# Changing a minibinder against a fungal translational machinery component

The target is a translational machinery component from Agaricomycetidae, or possibly one domain of it. Its binding site spans several strands, their neighbouring loops and a small part of a helix.

Target sequence: MYHLHCHSSRNNTITTFTRPNGTPIAWFSGGSCGFKKGNRASYEAGYQCAVRMFERIEKEVESNGKLELQLVFKGFGQGRDALHKAIMTTEGEFVRPLVKTIVDKTPIKIGGTRSPKARRL

The binder is a 71-residue minibinder that meets this site with helices 1 and 2.

Starting sequence: HSPEEDNAREVLPLVMDPFRDIYETARQAGASPETKRLLIDTHAGMAEVMADKKTAREFRRMAREHVRRHQ

Structure prediction before any mutation:
């Protein structure tokens, strides 16, 4: 099971593609996609991180054959919604059938609301 | 102070967070020393691109300590 990690925060969105053994294949961020400062965590930046990652996953399948993918989300930044949207559009058409499971690893504070600012320290 | 210095200080935690999560997954999957090294190198490269070489060196120091403590 390959993994596509989406770390979405108030400050940035980072996508990371890994093999089953944890070996990293590729990554993209709002900054690496050309978005600056406050726009690095934007919906548009997250969408571009997703699309560029989908292109890399296509290349991986072309080179090494069909794979099974788990989506791993962490955080509630706009990049989370952007990746979800991107997988459901035409740009995610190739990757969508590869996705077998979706998991959320966002920490949940017991008895309270999450604290998005804890990630900026 | 400068935008570059502020960017570097924000980048280190942004890269450490995904590194820790991905490392834990890899560790539980029985990752080889080579895979652990590649995880550090990849995220250090991320830190270098997003900030600078000084930030990448600091990331490597922190990441190696993390791996040492969580074998």
């Amino acid at each position: 099971m390959y993994h596509l990690h989406c770390h979405s925060s108030r400050n940035n969105t980072i996508t990371t593609f890994t093999r089953p053994n944890g070996t990293p294949i590729a990554w993209f961020s709002g900054g690496s996609c050309g978005f600056k400062k406050g726009n690095r965590a934007s919906y548009e930046a997250g969408y571009q991180c997703a699309v560029r990652m989908f292109e890399r996953i296509e290349k991986e399948v072309e080179s090494n054959g069909k794979l099974e993918l788990q989506l791993v989300f962490k955080g509630f930044g706009q990049g989370r919604d952007a990746l979800h949207k991107a997988i459901m559009t035409t740009e995610g058409e190739f990757v969508r059938p590869l996705v077998k499971t979706i998991v959320d690893k966002t920490p949940i504070k017991i008895g309270g609301t999450r604290s998005p600012k804890a990630r900026r320290l | 102070h400068s935008p570059e210095e502020d960017n570097a200080r924000e980048v280190l935690p942004l890269v450490m967070d995904p590194f820790r999560d991905i490392y834990e997954t890899a560790r539980q999957a029985g990752a080889s020393p080579e895979t652990k090294r590649l995880l550090i190198d990849t995220h250090a490269g991320m830190a270098e691109v997003m900030a600078d070489k000084k930030t990448a060196r600091e990331f490597r120091r922190m990441a190696r300590e993390h791996v040492r403590r969580h074998q």

All structures and outcomes here are computed predictions, plausible but not verified by measurement. Each design changes binder residues in the parent, meaning the best design so far.

## 1. Design P18->H

How does P18->H stack up against the starting design on binding?

Prediction: Far ahead of it. In helix 1, proline rests only against target H7. Histidine reaches target H5, H7, I14 and T16, hydrogen bonding to H7 and T16. Binder E10 also gains bonds to target S9 and N11, while binder D21 loses its bond to target H7. The polar ring probably suits these partly polar strands, and removing proline may relax the helix. This design becomes the parent.

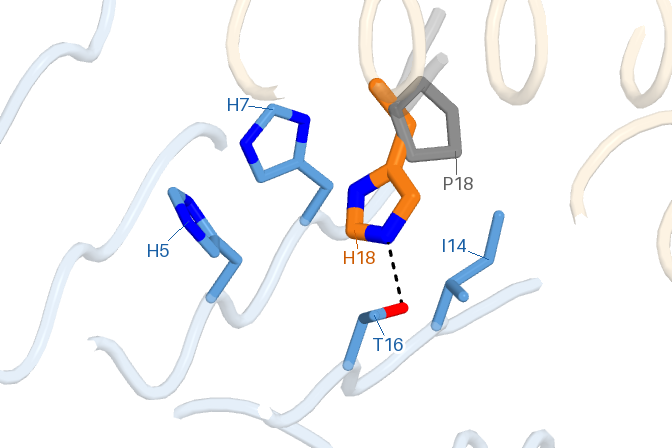
P18->H beside target H5, H7, I14 and T16, with the old side chain gray, the new one orange and target residues blue. Here and below, any dashes link polar atoms that lie close in one sampled model; the text counts only contacts that most of the models share.

## 2. Design L14->A

What effect does L14->A have on recognition of the target?

Prediction: Recognition looks essentially the same. This helix 1 leucine lies against target H7, S9, N12 and I14, whereas alanine only grazes the last two. Binder E10 loses its bonds to target S9 and N11. New contacts may compensate: binder D21 engages target H7 and K74 more fully, and binder T25 meets target H3. The parent stays.

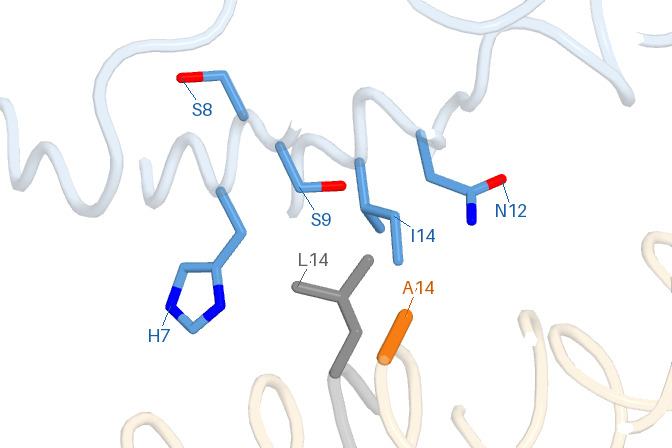
L14->A with target H7, S8, S9, N12 and I14.

## 3. Design P13->A/L38->F

Is P13->A/L38->F favourable for binding?

Prediction: Yes, favourable. Position 13 in helix 1 has no lasting target contact before or after. In helix 2, phenylalanine covers target T23 as well as P24, which leucine already meets. The broader ring may fit this loop better, and losing proline may steady helix 1, but neither change can be credited alone. Both carry forward into the new parent.

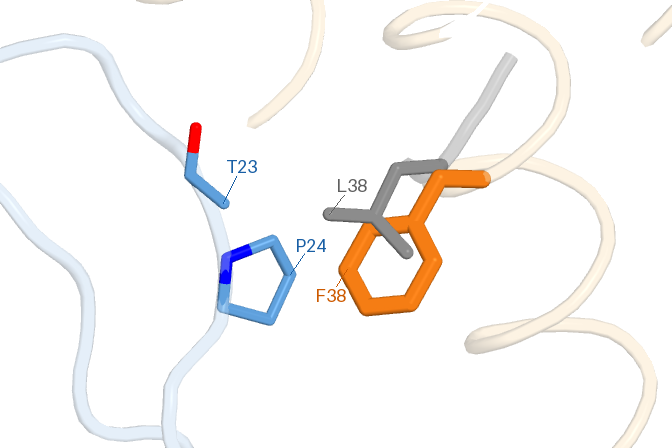
L38->F with target T23 and P24.

## 4. Design L14->A/A26->S

How does L14->A/A26->S compare with the parent on binding?

Prediction: Far behind it. Alanine gives up leucine's packing across target H7, S8, S9, N12 and I14, keeping only a faint touch on I14, and binder E10 lets go of target S9. Further along helix 1, position 26 scarcely reaches target N21 either way. Since L14->A is tolerated in design 2, the loss may reflect the serine, the different parent or both. Neither change is kept.

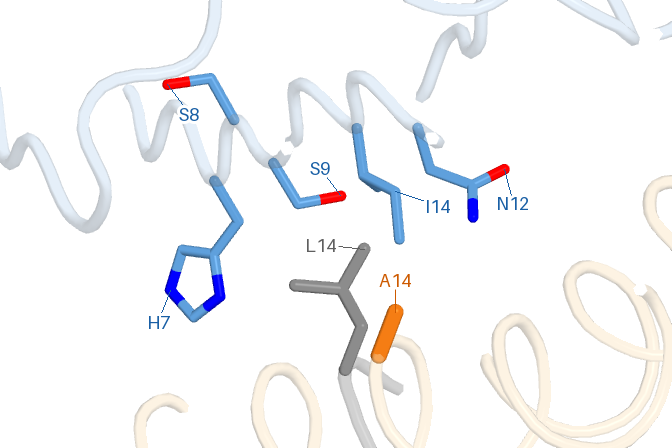
L14->A beside target H7, S8, S9, N12 and I14.

## 5. Design E4->Y/E10->T

How does E4->Y/E10->T affect recognition?

Prediction: Recognition suffers. In helix 1, E4 forms a salt bridge with target K37, which uncharged tyrosine cannot replace. Binder E10 hydrogen bonds to target S9, N11 and N12, including backbone atoms, whereas threonine merely brushes S9. Either loss of polar contact could explain the result, and the parent stays.

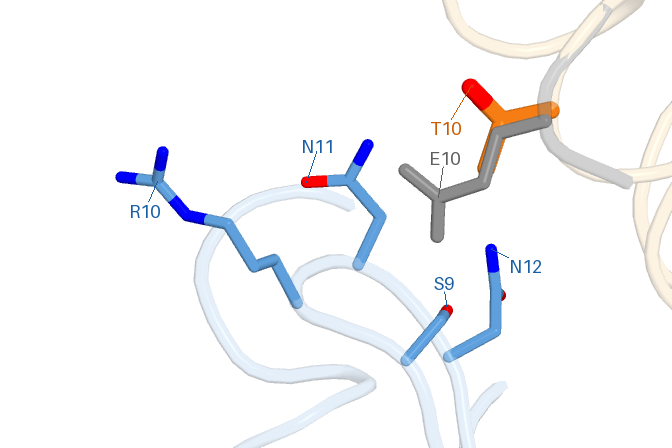
E10->T with target S9, R10, N11 and N12.

## 6. Design I22->T

Is I22->T a favourable change for binding?

Prediction: No, strongly unfavourable. Isoleucine in helix 1 sits on target strand residues H5, T16 and T18. The smaller, more polar threonine only skims target H5 and G22. Nearby, binder H18 loses its bond to target H7 and its packing on I14, suggesting that isoleucine's nonpolar bulk also helps seat its neighbours. The change is dropped.

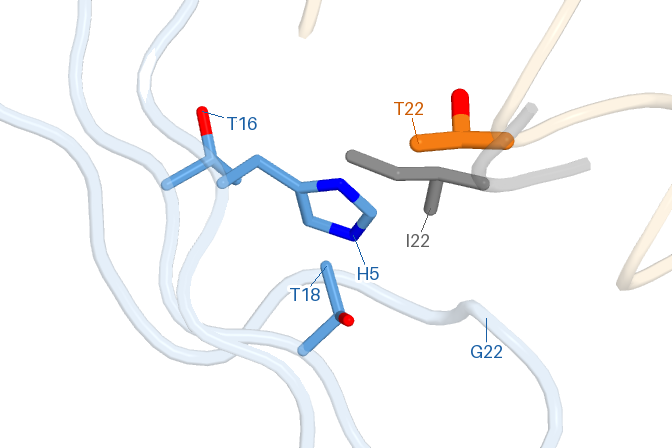
I22->T with target H5, T16, T18 and G22.

## 7. Design N7->T/I22->F

Where does N7->T/I22->F stand against the parent on binding?

Prediction: Far behind it. Both changes lie in helix 1. Threonine loses asparagine's hydrogen bond to target N12. Phenylalanine keeps isoleucine's contacts with target H5, T16 and T18 and adds P24, yet binder E10 and L14 lose part of their hold around target S9. The larger ring may displace the helix, though its effect cannot be separated from the threonine's. The parent stays.

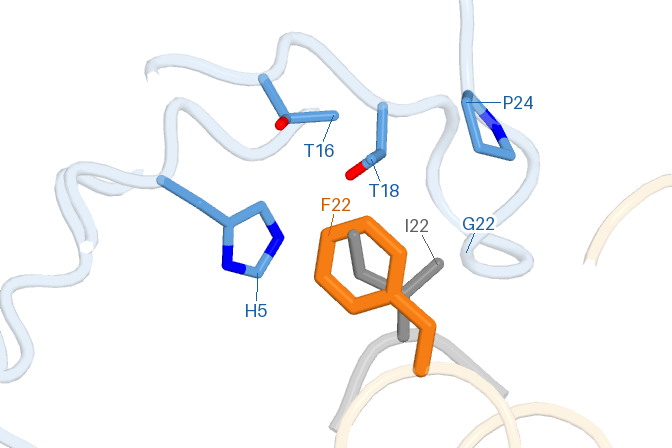
I22->F with target H5, T16, T18, G22 and P24.

## 8. Design E10->D

What does E10->D do to recognition?

Prediction: Recognition looks essentially unchanged. The shorter acid in helix 1 keeps hydrogen bonds to target S9 and N12, though it loses glutamate's packing and backbone bonds. The backbone of binder M50 gains a bond to target R40. A carboxylate of either length appears sufficient for this polar loop. The parent keeps its glutamate.

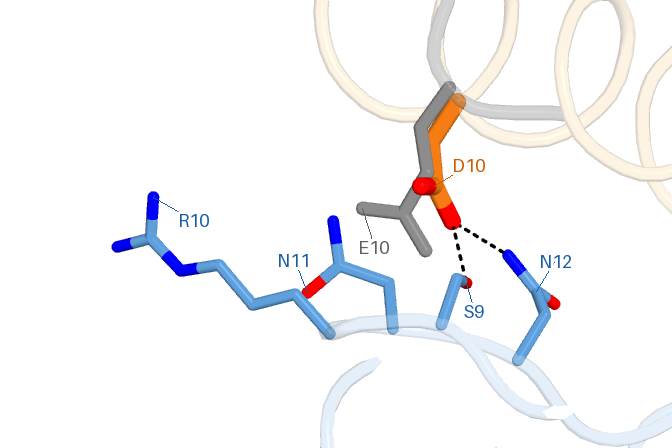
E10->D with target S9, R10, N11 and N12.

## 9. Design V49->E

Does V49->E favour binding?

Prediction: It is neutral. Valine in helix 2 leans on target W27 and S32. Glutamate preserves both contacts, adds target G31, and hydrogen bonds to target S29 and the S32 backbone. The new bonds may only repay the cost of drawing a charged group out of water. The parent stays.

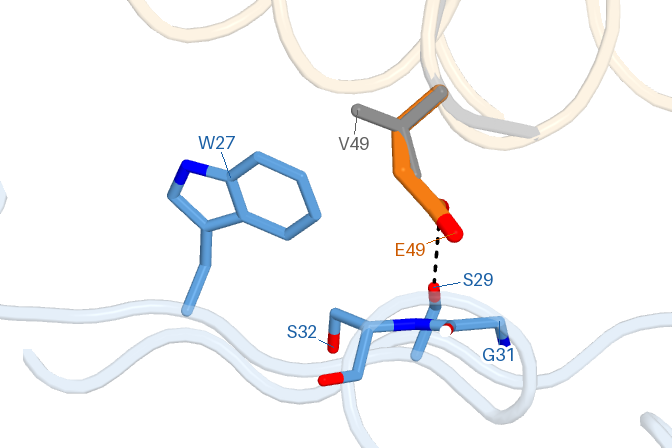
V49->E with target W27, S29, G31 and S32.

## 10. Design A26->Y/V49->S

How does A26->Y/V49->S stack up against the parent on binding?

Prediction: Behind it. Tyrosine at 26 in helix 1, like alanine, hardly engages target N21. Serine at 49 in helix 2 keeps target W27 but loses S32, which valine and glutamate both reach. Reduced packing there or an awkward tyrosine could be responsible. Neither change carries forward.

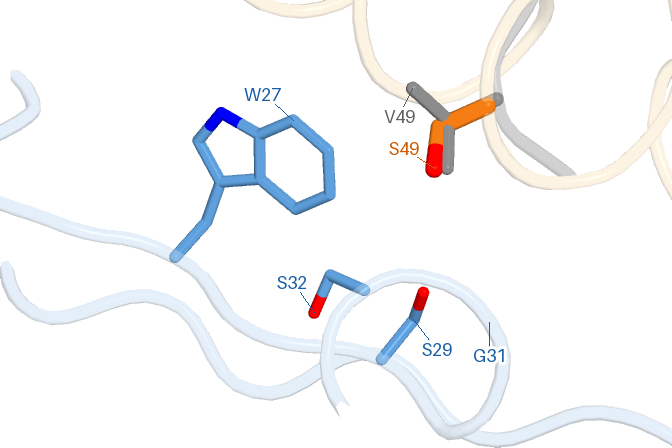
V49->S with target W27, S29, G31 and S32.

## 11. Design P33->D

How does P33->D affect recognition of the target?

Prediction: Recognition looks much the same. Neither proline nor aspartate makes a persistent target contact from this helix 2 position, which probably explains why the added charge matters little. The parent stays.

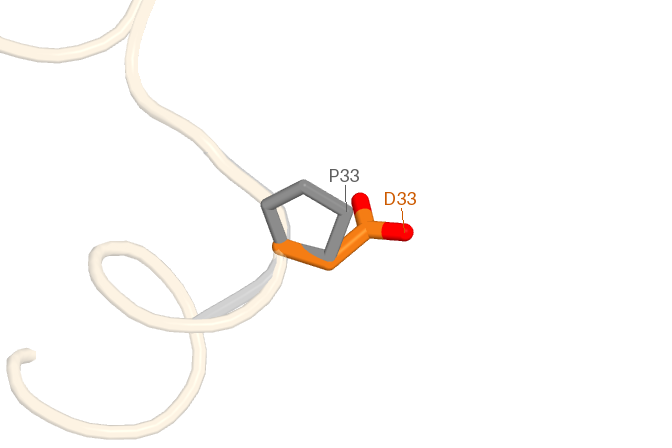
P33->D, with no target residue close enough to be drawn.

## 12. Design E10->Y

Is E10->Y favourable for binding?

Prediction: No, unfavourable. Glutamate's hydrogen bonds from helix 1 to target S9, N11 and N12 give way to a glancing contact with N11. Binder N7 also loses its bond to target N12, and binder L14 slips off target S8 and S9. A bulky neutral ring seems a poor match for a loop offering hydrogen bond donors to a carboxylate. The change is dropped.

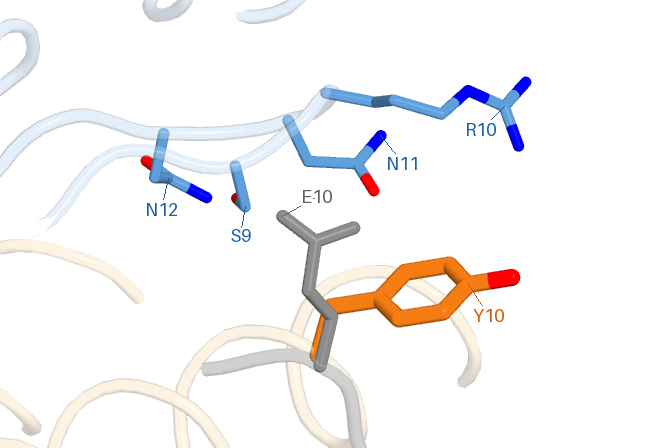
E10->Y with target S9, R10, N11 and N12.

## 13. Design L39->E/M46->Q

How does L39->E/M46->Q compare with the parent on binding?

Prediction: Far behind it. In the parent's helix 2, L39 rests on target P24, and M46 on target I14 and W27. The variant cannot be placed reliably on the target, so its contacts are unknown. Polar side chains plausibly suit these nonpolar surfaces badly, but neither change is isolated. The parent stays.

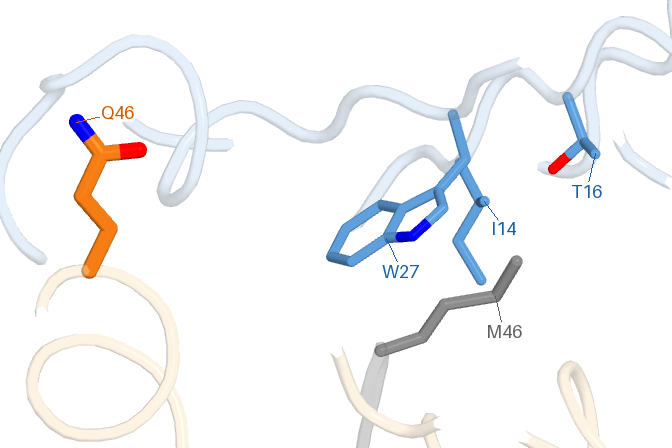
M46->Q with target I14, T16 and W27, shown with the variant laid onto the parent's pose.

## 14. Design F38->Y

What effect does F38->Y have on recognition?

Prediction: Recognition is essentially the same. Both rings reach from helix 2 to target T23 and P24, and tyrosine adds a hydrogen bond to the P24 backbone. That bond may simply replace one with water, leaving the shared packing to do the work. The parent keeps phenylalanine.

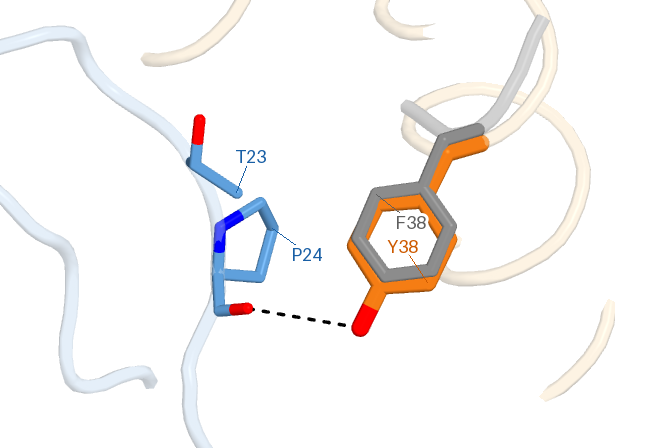
F38->Y with target T23 and P24.

## 15. Design A29->K

Is A29->K a favourable change for binding?

Prediction: Neither favourable nor harmful. Alanine and lysine both touch target N21 from helix 1. The longer side chain finds no new partner, so its charge probably remains in solvent. The parent stays.

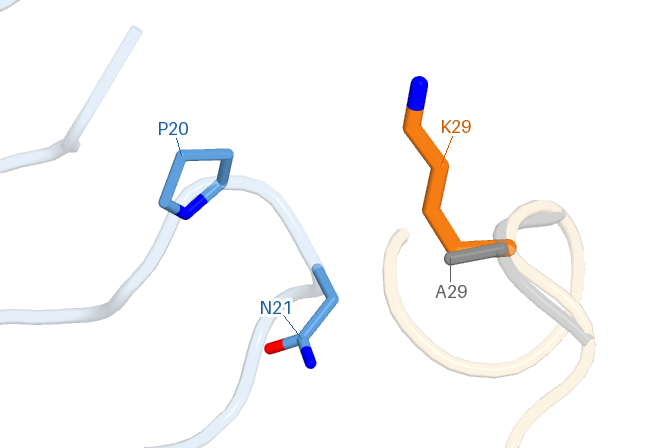
A29->K with target P20 and N21.

## 16. Design L14->S

Where does L14->S stand against the parent on binding?

Prediction: Far behind it. Leucine in helix 1 spans target H7, S8, S9, N12 and I14, while serine only brushes the last three. Binder N7 and E10 also lose bonds to the target loop. Leucine probably helps hold the helix against that loop, although design 2 suggests that other contacts can sometimes make up for its absence. The change is dropped.

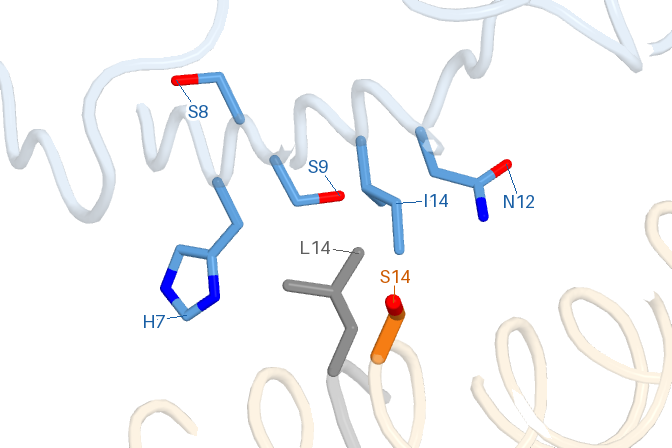
L14->S with target H7, S8, S9, N12 and I14.

## 17. Design N7->Q/F38->V

What does N7->Q/F38->V do to recognition?

Prediction: Recognition suffers. In helix 1, glutamine bonds to target K37 in place of asparagine's partner, target N12. In helix 2, valine keeps target P24 but lacks the ring's reach to T23. Either the redirected bond or the smaller packing surface may account for the loss. The parent stays.

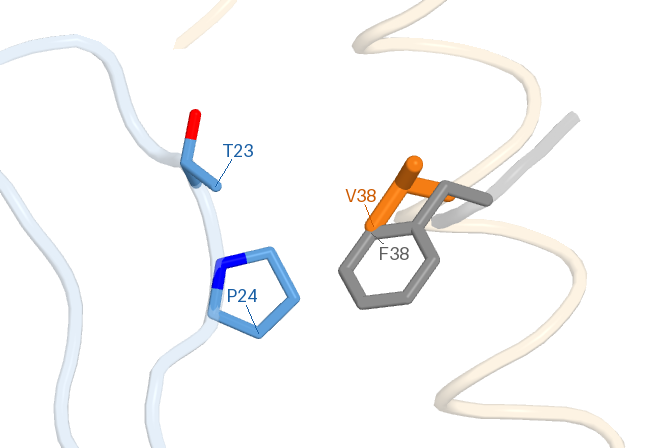
F38->V with target T23 and P24.

## What the predictions favour

The best overall is design 3, which carries P13->A/P18->H/L38->F. It is predicted to bind far better than the start, with a confidently modelled interface.

Final sequence: HSPEEDNAREVLALVMDHFRDIYETARQAGASPETKRFLIDTHAGMAEVMADKKTAREFRRMAREHVRRHQ

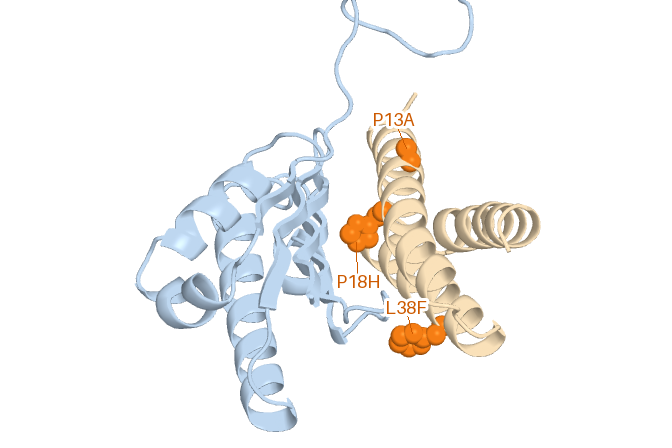
The whole final complex, with the target pale blue, the binder pale orange and side chains that differ from the start as orange spheres.

In binder helix 1, the predictions favour histidine at 18, bonding to target H7 and T16, flanked by leucine at 14 and isoleucine at 22 for packing. They favour an acid at 10, facing the target loop from S9 to N12. Binder E4 pairs with target K37, binder N7 with target N12, and binder D17 and D21 with target K74, though none is tested alone.

In binder helix 2, the favoured designs have an aromatic ring at 38 over target T23 and P24, and nonpolar residues at 39 and 46 against target P24, I14 and W27. Position 49 accepts valine or glutamate, both of which reach target W27 and S32.

The predictions argue against serine at binder position 14, threonine at 22, tyrosine at 10, and making 39 and 46 polar together. Extra hydrogen bonds at 38 or 49 and added charges at 29 or 33 bring no expected gain in binding.